User: I want to learn what makes a binder better against this target, an ATPase from Caulobacter mirabilis, possibly just one domain of it. Here are the two starting sequences.
Target sequence: MTAKPTVPLIVVHRFTASAERVFDAWFDPERARKFLFATPTGRIVRCEIDARVGGAFVITDQRDGQDIEHVGRFLEIDRPRRLSFTFSVPAYDADADPEATPVIIDIRPLDDGGCELTLTHHVWAEYLDQSRGGWALILEGLEAKAL
Starting binder, 94 residues: SKLSEAEKGMLLMLINRVLKEQGKEPIPADSSVEEIKKKAEEVAKSDPIVAAYWEILKKKKGSAEEKAKELKKILEEKGIEKFKDIEKFFYYFV

In silico complex, binder last:
């Protein structure tokens, strides 16, 4: 059995907040729950983050009468410039190899005190459009709600 | 006039769903905003989901999240049977 094909997606988002403030939002459960993995009509009912390399996270969005878990573990934590983690949604992809779809976040401080975040995700090719839209919504939510 | 990255991504996803059903090639993600808008208008003539979202994008101020919430409400009010399939398009694998 061969692995599903993956393709890289890249989403870039400019923030007026500092790199440190943007970086820290990913690890603080009270900030992360404001932007991570809730759908527009869903609600986060669980947000547990073990903020260390090898630490796991579980973030659960309740949507359309279902609890959808988003799970992973941190691979890299290099404040404020880089974090990466494995990522899967078990309800949607029971056959996934989570090592095949890591999320990589690079944050570059800018001269004006803001930062530029670049998110790279090797996604299953069949989900490219959904994943692009979803990550773009998440990063807009980070800017609007979690800073 | 300008589409946010989230609005562009969602619009492409909705359009490419229709193109796939028609056996056509998808619009590339790096297409110009003008090409995407032109295709949205073409597809909206025959697809009510793209039509509803395109109208929201043309008329509404607000965030991409607020526009996505409005689209879901409209689809629910219209009783669109593909609501669970629409879930995959709105609630993305991230």
């Amino acid at each position: 059995m061969t692995a599903k094909p993956t393709v890289p997606l890249i989403v870039v988002h400019r923030f007026t907040a500092s790199a440190e403030r943007v970086f820290d939002a990913w690890f603080d459960p009270e900030r992360a729950r404001k932007f991570l993995f809730a759908t527009p009509t869903g609600r986060i009912v669980r947000c547990e983050i073990d903020a260390r390399v090898g630490g796991a996270f579980v973030i659960t969005d309740q949507r359309d009468g279902q609890d959808i878990e988003h799970v992973g573990r941190f691979l890299e934590i290099d404040r404020p410039r880089r974090l990466s983690f494995t990522f899967s949604v078990p309800a949607y992809d029971a056959d996934a190899d989570p090592e095949a779809t890591p999320v990589i976040i690079d944050i570059r401080p800018l001269d004006d005190g803001g930062c530029e975040l670049t998110l790279t995700h090797h996604v299953w090719a069949e989900y490219l459009d959904q994943s692009r839209g979803g990550w773009a919504l998440i990063l807009e939510g980070l800017e609007a709600k979690a800073l | 006039s300008k589409l946010s990255e989230a609005e562009k991504g969602m619009l492409l996803m909705l359009i490419n769903r229709v193109l796939k059903e028609q056996g056509k090639e998808p619009i590339p993600a790096d297409s110009s905003v003008e090409e995407i808008k032109k295709k949205a208008e073409e597809v909206a003539k025959s697809d009510p989901i793209v039509a509803a979202y395109w109208e929201i994008l043309k008329k509404k101020k607000g965030s991409a999240e607020e526009k996505a919430k409005e689209l879901k409400k409209i689809l629910e009010e219209k009783g669109i049977e593909k609501f669970k399939d629409i879930e995959k398009f709105f609630y993305y694998f991230v």
How does the starting design sit?

Reply: In the model, helices 1, 4 and 5 and the C-terminal tail of the binder hold the target. Binder A6, on helix 1, rests against target A136 and L137, while N16 hydrogen-bonds to target D129. On helix 4, E65 forms a salt bridge with target K145 and K72 forms one with target D64; A68 and K69 lie against target P40. Helix 5 and the tail bring F89 to target Q130, Y91 to T39 and R63, and V94 to F87. Every structure and every verdict here is computed; no laboratory affinity measurement supports any of it. Each variant is built on the best design so far and replaces it only if predicted to bind better.

User: I'm curious whether M13A/A29S leaves the target bound more firmly than the starting design does.

Reply: Yes, more firmly, by prediction, so both changes are carried forward. On helix 1, M13 packs against target Q130, and the smaller A13 still does. In a loop, S29 lies near target L128, D129 and R132, without a firm contact. Elsewhere, binder Y92 gains target Y127 but loses G134, and Y91 loses R63. These mixed shifts don't clearly explain the gain.

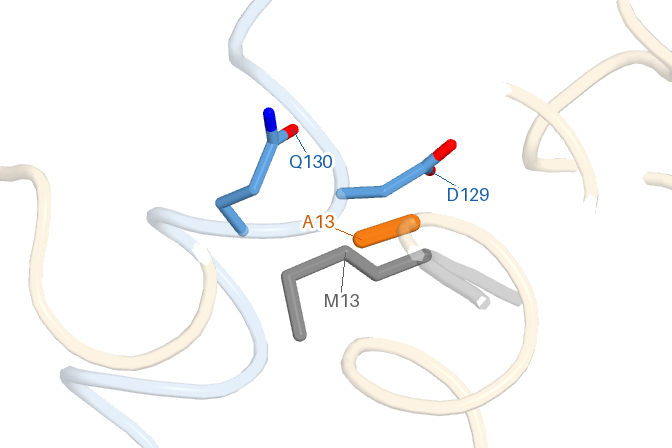
Close-up of M13A near target D129 and Q130, with the old side chain in gray, the new one in orange and the target's residues in blue. Each close-up shows one of several predicted models, with close polar atoms joined by dashes; some don't hold up in repeat predictions, and the text doesn't count them.

User: How does E65Q/K69Q look for binding?

Reply: Poor; predicted binding deteriorates badly. Both positions are on helix 4. E65 packs on target P40 and bridges to K145, and K69 packs on target P40 and T41. With two glutamines the model settles on no reliable placement, so there are no new contacts to read. A likely reason is that glutamine offers neither a charge for K145 nor a greasy surface for P40.

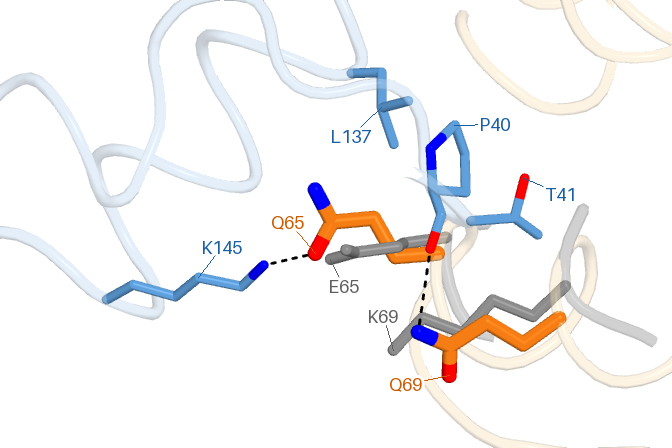
Close-up of E65Q/K69Q, with target P40, T41, L137 and K145.

User: Where does the Y91M/F93L variant stand relative to the best design so far?

Reply: Level with it, as predicted, so the best design so far stays. On helix 5, Y91 packs on target A38, T39, P40 and L137; M91 packs on T39, R63 and Y92 instead. In the tail, F93 touches target F87, G134, W135 and I138, while L93 keeps F87 and adds V89. Both replacements are still greasy, which may be why the exchange of contacts comes out even.

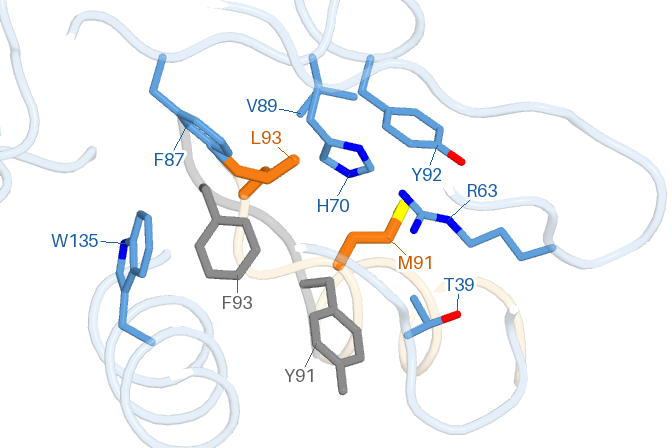
Close-up of Y91M/F93L, with target T39, R63, H70, F87, V89, Y92 and W135.

User: A colleague thinks the E5L/E65R variant binds the target more poorly than the best design so far. Is that true?

Reply: Yes, your colleague is right as far as the predictions go, and the drop is large. E5, on helix 1, only skims target R132, G133 and A136, whereas E65 bridges to target K145. The variant has no dependable modelled placement. R65 would put a positive charge near the positive K145, which probably hurts, though E5L may contribute too.

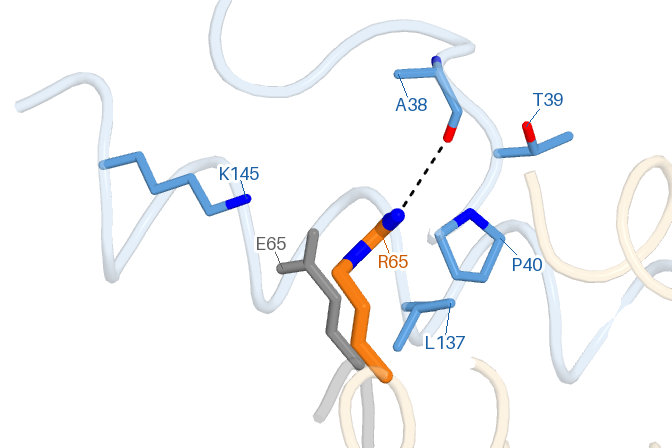
Close-up of E65R, with target A38, T39, P40, L137 and K145.

User: Tell me whether K72Q/K84V leaves the binder better or worse than the best design so far.

Reply: Worse, in the prediction. K72, on helix 4, hydrogen-bonds to target T41 and forms a salt bridge with D64; Q72 keeps no steady contact. K84, in a loop, touches nothing steadily before or after the change. Glutamine has no charge to pair with D64, so the loss at 72 is the likelier cause, though the two changes were not separated.

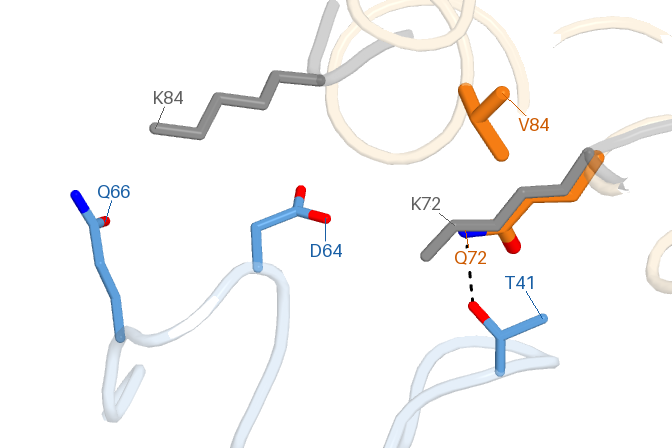
Close-up of K72Q/K84V, with target T41, D64 and Q66.

User: Choose one label for E65D/F93M: beneficial, detrimental or neutral.

Reply: Detrimental, by prediction. D65 still packs on target P40 and bridges to K145, so the visible loss is in the tail: F93 reaches target F87, G134, W135 and I138, while M93 keeps only G134. That lost packing may matter, but the shorter acid at 65 could also play a part.

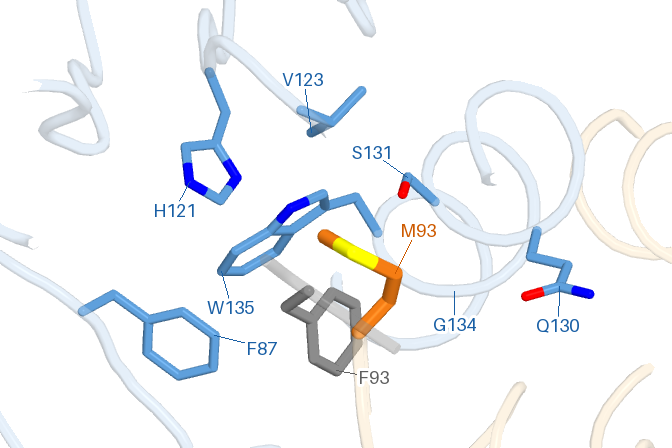
Close-up of F93M, with target F87, H121, V123, Q130, S131, G134 and W135.

User: Does A68G/K72E leave the target bound more firmly than the best design so far does?

Reply: No, less firmly, according to the model. Both changes are on helix 4. A68 packs on target P40, and G68 hardly reaches it. E72 keeps the hydrogen bond and packing at target T41 but loses the salt bridge with D64. Placing a negative charge near the negative D64 is a plausible reason, with the lost packing at 68 a possible addition.

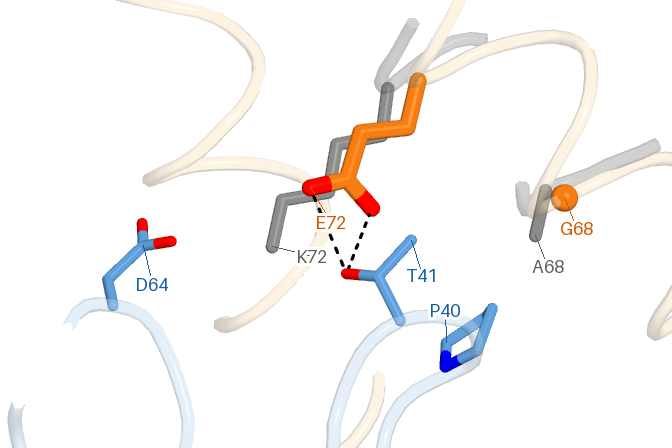
Close-up of A68G/K72E, with target P40, T41 and D64.

User: How does S4H/A6Q look for binding?

Reply: Poor; a large loss is predicted. S4, in the loop before helix 1, lies close to target E140, and A6 packs on target A136 and L137. The variant gives no trustworthy placement. Q6 is larger and polar where a small greasy residue had fitted, which may be the trouble, but S4H can't be excluded.

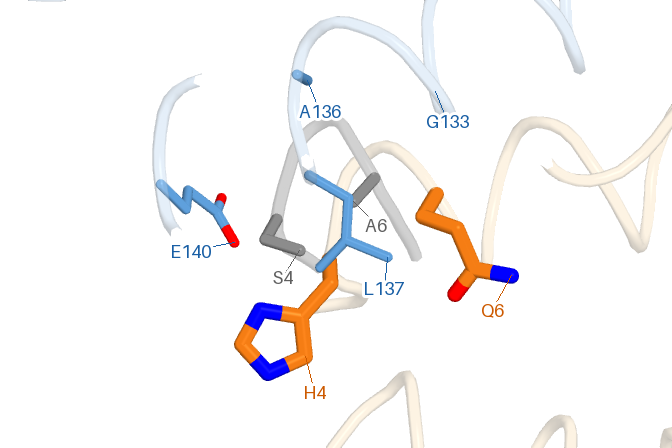
Close-up of S4H/A6Q, with target G133, A136, L137 and E140.

User: Where does A6R/G9A stand relative to the best design so far?

Reply: Far behind it, by prediction. Both positions are on helix 1: A6 packs on target A136 and L137, and G9 passes close to D129, Q130 and G133. Again the model finds no settled placement. A long, charged arginine probably suits the small greasy patch at A136 and L137 badly; the share due to G9A is unknown.

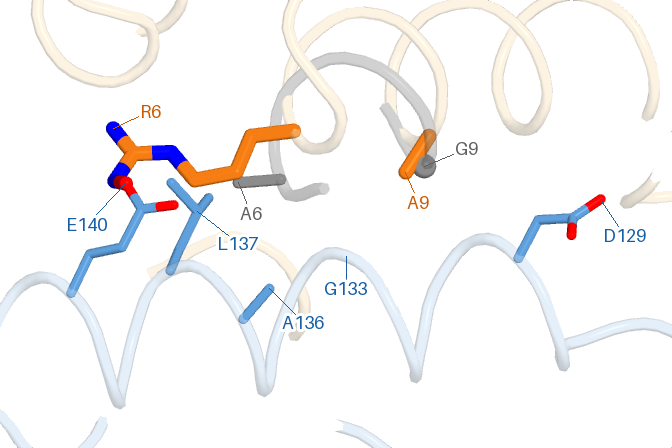
Close-up of A6R/G9A, with target D129, G133, A136, L137 and E140.

User: Would A6M/M10I bind the target more poorly than the best design so far, as my colleague expects?

Reply: Yes, much more poorly in the prediction. M6 is greasy like alanine but much bigger, so size may be the problem beside target A136 and L137. M10, one helical turn further along, only grazes target G133, and its change to isoleucine is not tested separately. With no reliable placement, the new contacts can't be read.

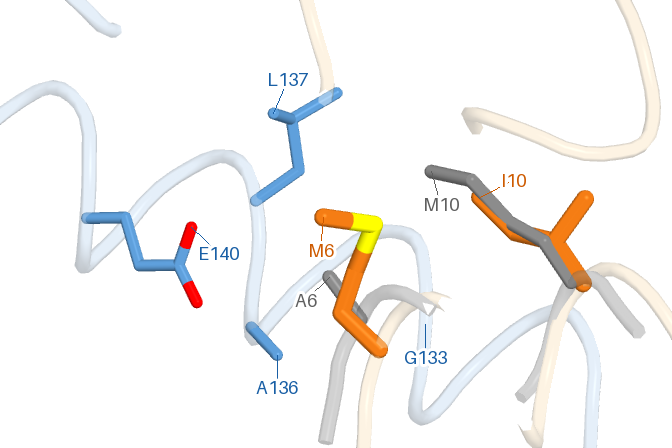
Close-up of A6M/M10I, with target G133, A136, L137 and E140.

User: Is M10F/L71F better or worse than the best design so far?

Reply: Better, and by a wide predicted margin, so both changes are carried forward. On helix 1, M10 merely grazes target G133, while F10 packs on G133, G134 and L137. On helix 4, residue 71 has no steady target contact before or after. Binder F90 also gains packing on target P40. The broad aromatic ring at 10 is the likeliest source of the gain, though L71F came with it.

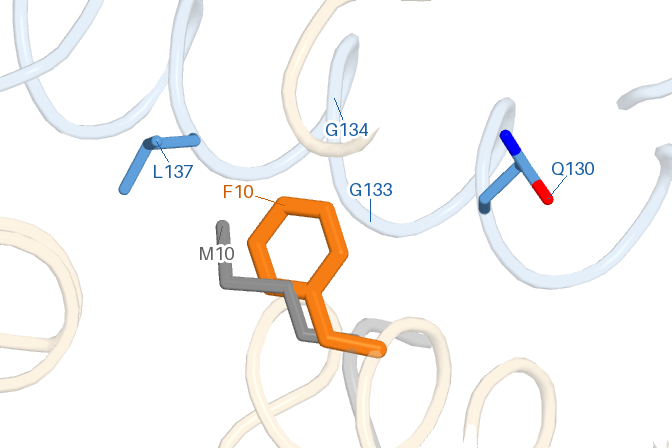
Close-up of M10F, with target Q130, G133, G134 and L137.

User: Which label fits A6Q/E87Q: beneficial, detrimental or neutral?

Reply: Detrimental, and strongly so in the prediction. A6 packs on target A136 and L137. E87, on helix 5, hydrogen-bonds to target T39 and T41, yet its negative charge also sits near D64. The model no longer places the binder reliably. Bulky, polar Q6 is a plausible cause; what E87Q does alone stays open.

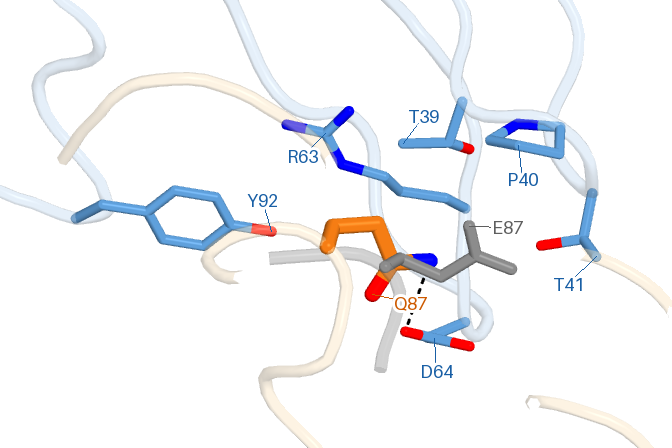
Close-up of E87Q, with target T39, P40, T41, R63, D64 and Y92.

User: I'm curious about F10M/F89V. Does it hold the target more firmly than the best design so far?

Reply: No, far less firmly, by prediction. F10 packs on target G133, G134 and L137, and M10 has no steady contact there. On helix 5, V89 still packs on target Q130, as F89 does. Binder E87 also loses T39, F90 loses P40, and Y91 loses a hydrogen bond to the backbone of A38. Losing the ring at 10 probably costs much of this, but F89V may share the blame.

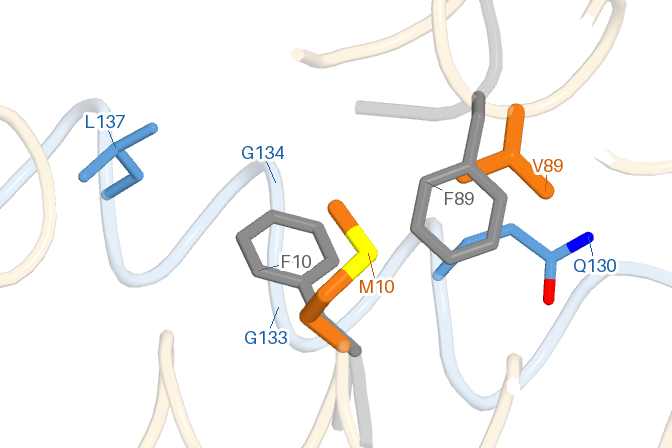
Close-up of F10M/F89V, with target Q130, G133, G134 and L137.

User: How does A6G/V94T look for binding?

Reply: Poor; predicted binding falls sharply. G6 only brushes target G133, A136 and E140, where A6 had packed on A136 and L137. In the tail, V94 packs on target V123 and W124; T94 moves to F87 and makes a backbone hydrogen bond to W124. Glycine has no side chain to pack, a likely part of the loss, while the effect of V94T is not isolated.

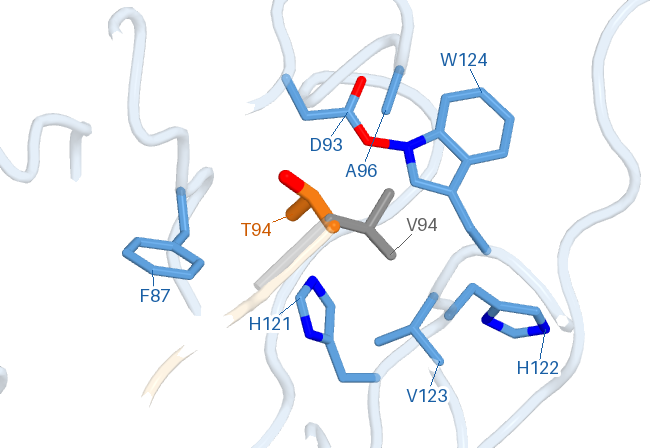
Close-up of V94T, with target F87, D93, A96, H121, H122, V123 and W124.

User: Where does A68L/K69I stand relative to the best design so far?

Reply: Ahead of it, by prediction, so both changes are carried forward. These helix 4 neighbours keep their partners: L68 packs on target P40, and I69 on P40 and T41. The binder also shifts, and the backbones of K88 and F89 gain hydrogen bonds to target Q130, that of Y91 one to R63. E87 loses its contact with target T39 but also its closeness to D64. More greasy surface against P40 is a reasonable explanation.

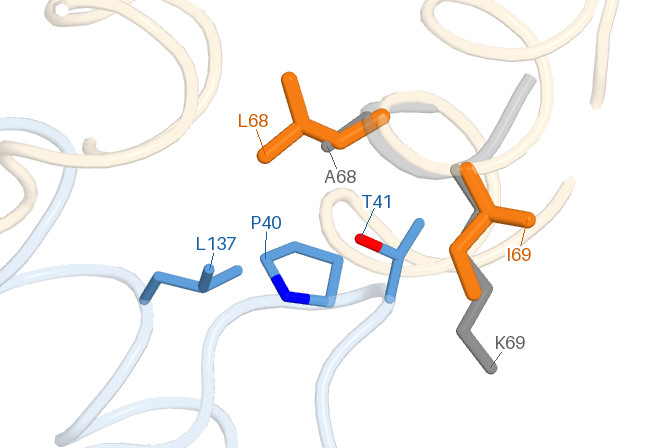
Close-up of A68L/K69I, with target P40, T41 and L137.

User: My colleague says E65D/F89Y binds the target more poorly than the best design so far. Do you agree?

Reply: Yes, the predictions side with your colleague. D65 keeps the salt bridge to target K145 and the packing on P40, even adding L137. On helix 5, however, Y89 hardly meets target Q130, where F89 had packed, and the backbones of K88 and Y91 lose hydrogen bonds to the target. The added polar group on tyrosine may suit this spot less well, but E65D is not cleared.

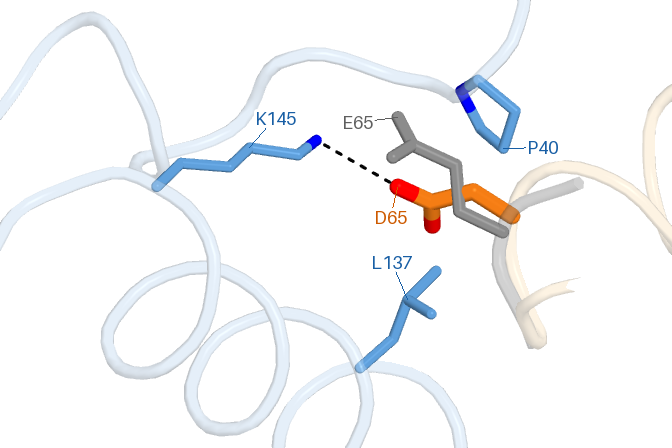
Close-up of E65D, with target P40, L137 and K145.

User: Is E65M/F93L better or worse than the best design so far?

Reply: Neither; predicted binding looks about equal, and the best design so far stays. M65 gives up the salt bridge to target K145 but packs on T39, P40 and L137. L93 keeps only T39, where F93 had also touched P40, G134 and L137. Greasy packing by M65 may make up for the lost charge pair.

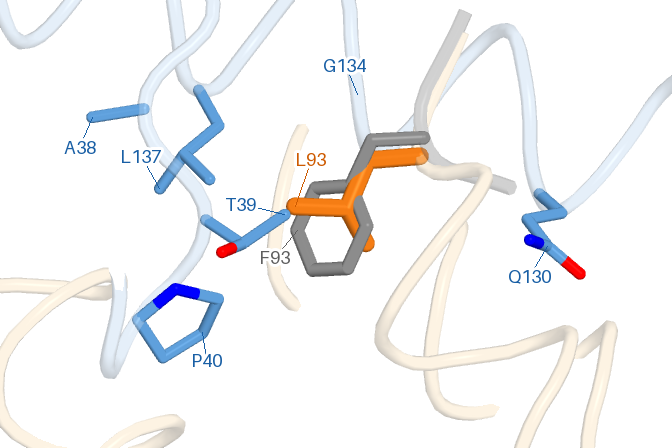
Close-up of F93L, with target A38, T39, P40, Q130, G134 and L137.

User: And F10L/V94Q: beneficial, detrimental or neutral?

Reply: Detrimental, in the prediction. L10 has no steady contact where F10 packs on target G133, G134 and L137. V94 packs on target F87, G134 and W135, while Q94 reaches only W124. The binder shifts, and the backbone hydrogen bonds from K88 and F89 to target Q130 and from Y91 to R63 disappear. The smaller, non-aromatic L10 and the polar Q94 may both contribute.

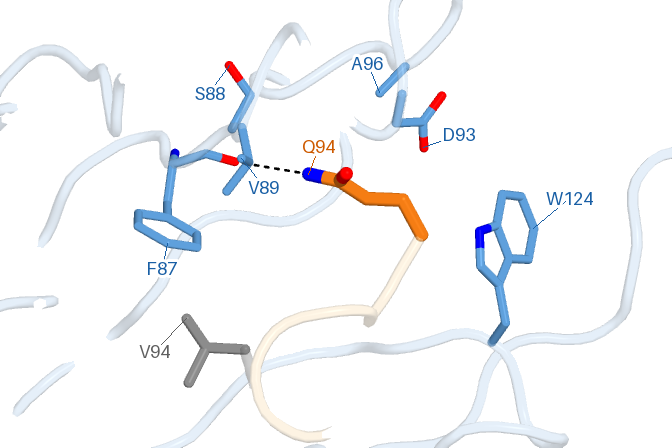
Close-up of V94Q, with the old binder laid onto the new pose and target F87, S88, V89, D93, A96 and W124.

User: So which design is best overall?

Reply: The one carrying M13A/A29S, M10F/L71F and A68L/K69I, predicted to bind far better than the starting design.
Best design sequence: SKLSEAEKGFLLALINRVLKEQGKEPIPSDSSVEEIKKKAEEVAKSDPIVAAYWEILKKKKGSAEEKLIEFKKILEEKGIEKFKDIEKFFYYFV

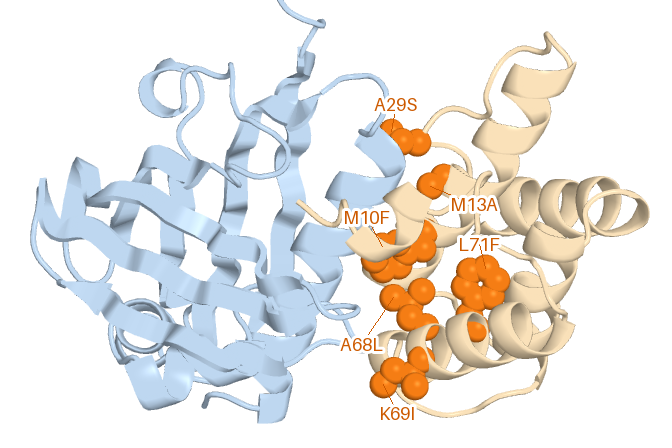
The whole final complex, with the target in pale blue, the binder in pale orange and the side chains that differ from the start as orange spheres.

User: What does this target want from a binder?

Reply: The predictions favor a small, greasy residue at binder position 6, against target A136 and L137: glutamine, arginine, methionine and glycine all come with large losses, though always beside a second change. Position 10 favors phenylalanine against G133, G134 and L137; methionine and leucine lose that contact. On helix 4, leucine at 68 and isoleucine at 69 suit P40 and T41 as a pair.

Charge matters at 72, where lysine faces target D64 and both glutamine and glutamate come out worse. At 65, glutamate pairs with K145, but the bridge is not indispensable, since methionine holds level alongside F93L. Aspartate is in two weaker variants, and glutamine and arginine in two much weaker ones.

Phenylalanine at 89 and valine at 94 look worth keeping, though their replacements were never tested alone. Position 93 is more forgiving: leucine appears in two level variants, methionine in a weaker one. What to avoid, then, is bulk or polarity at 6, a negative charge at 72, a positive one at 65, and the loss of the ring at 10.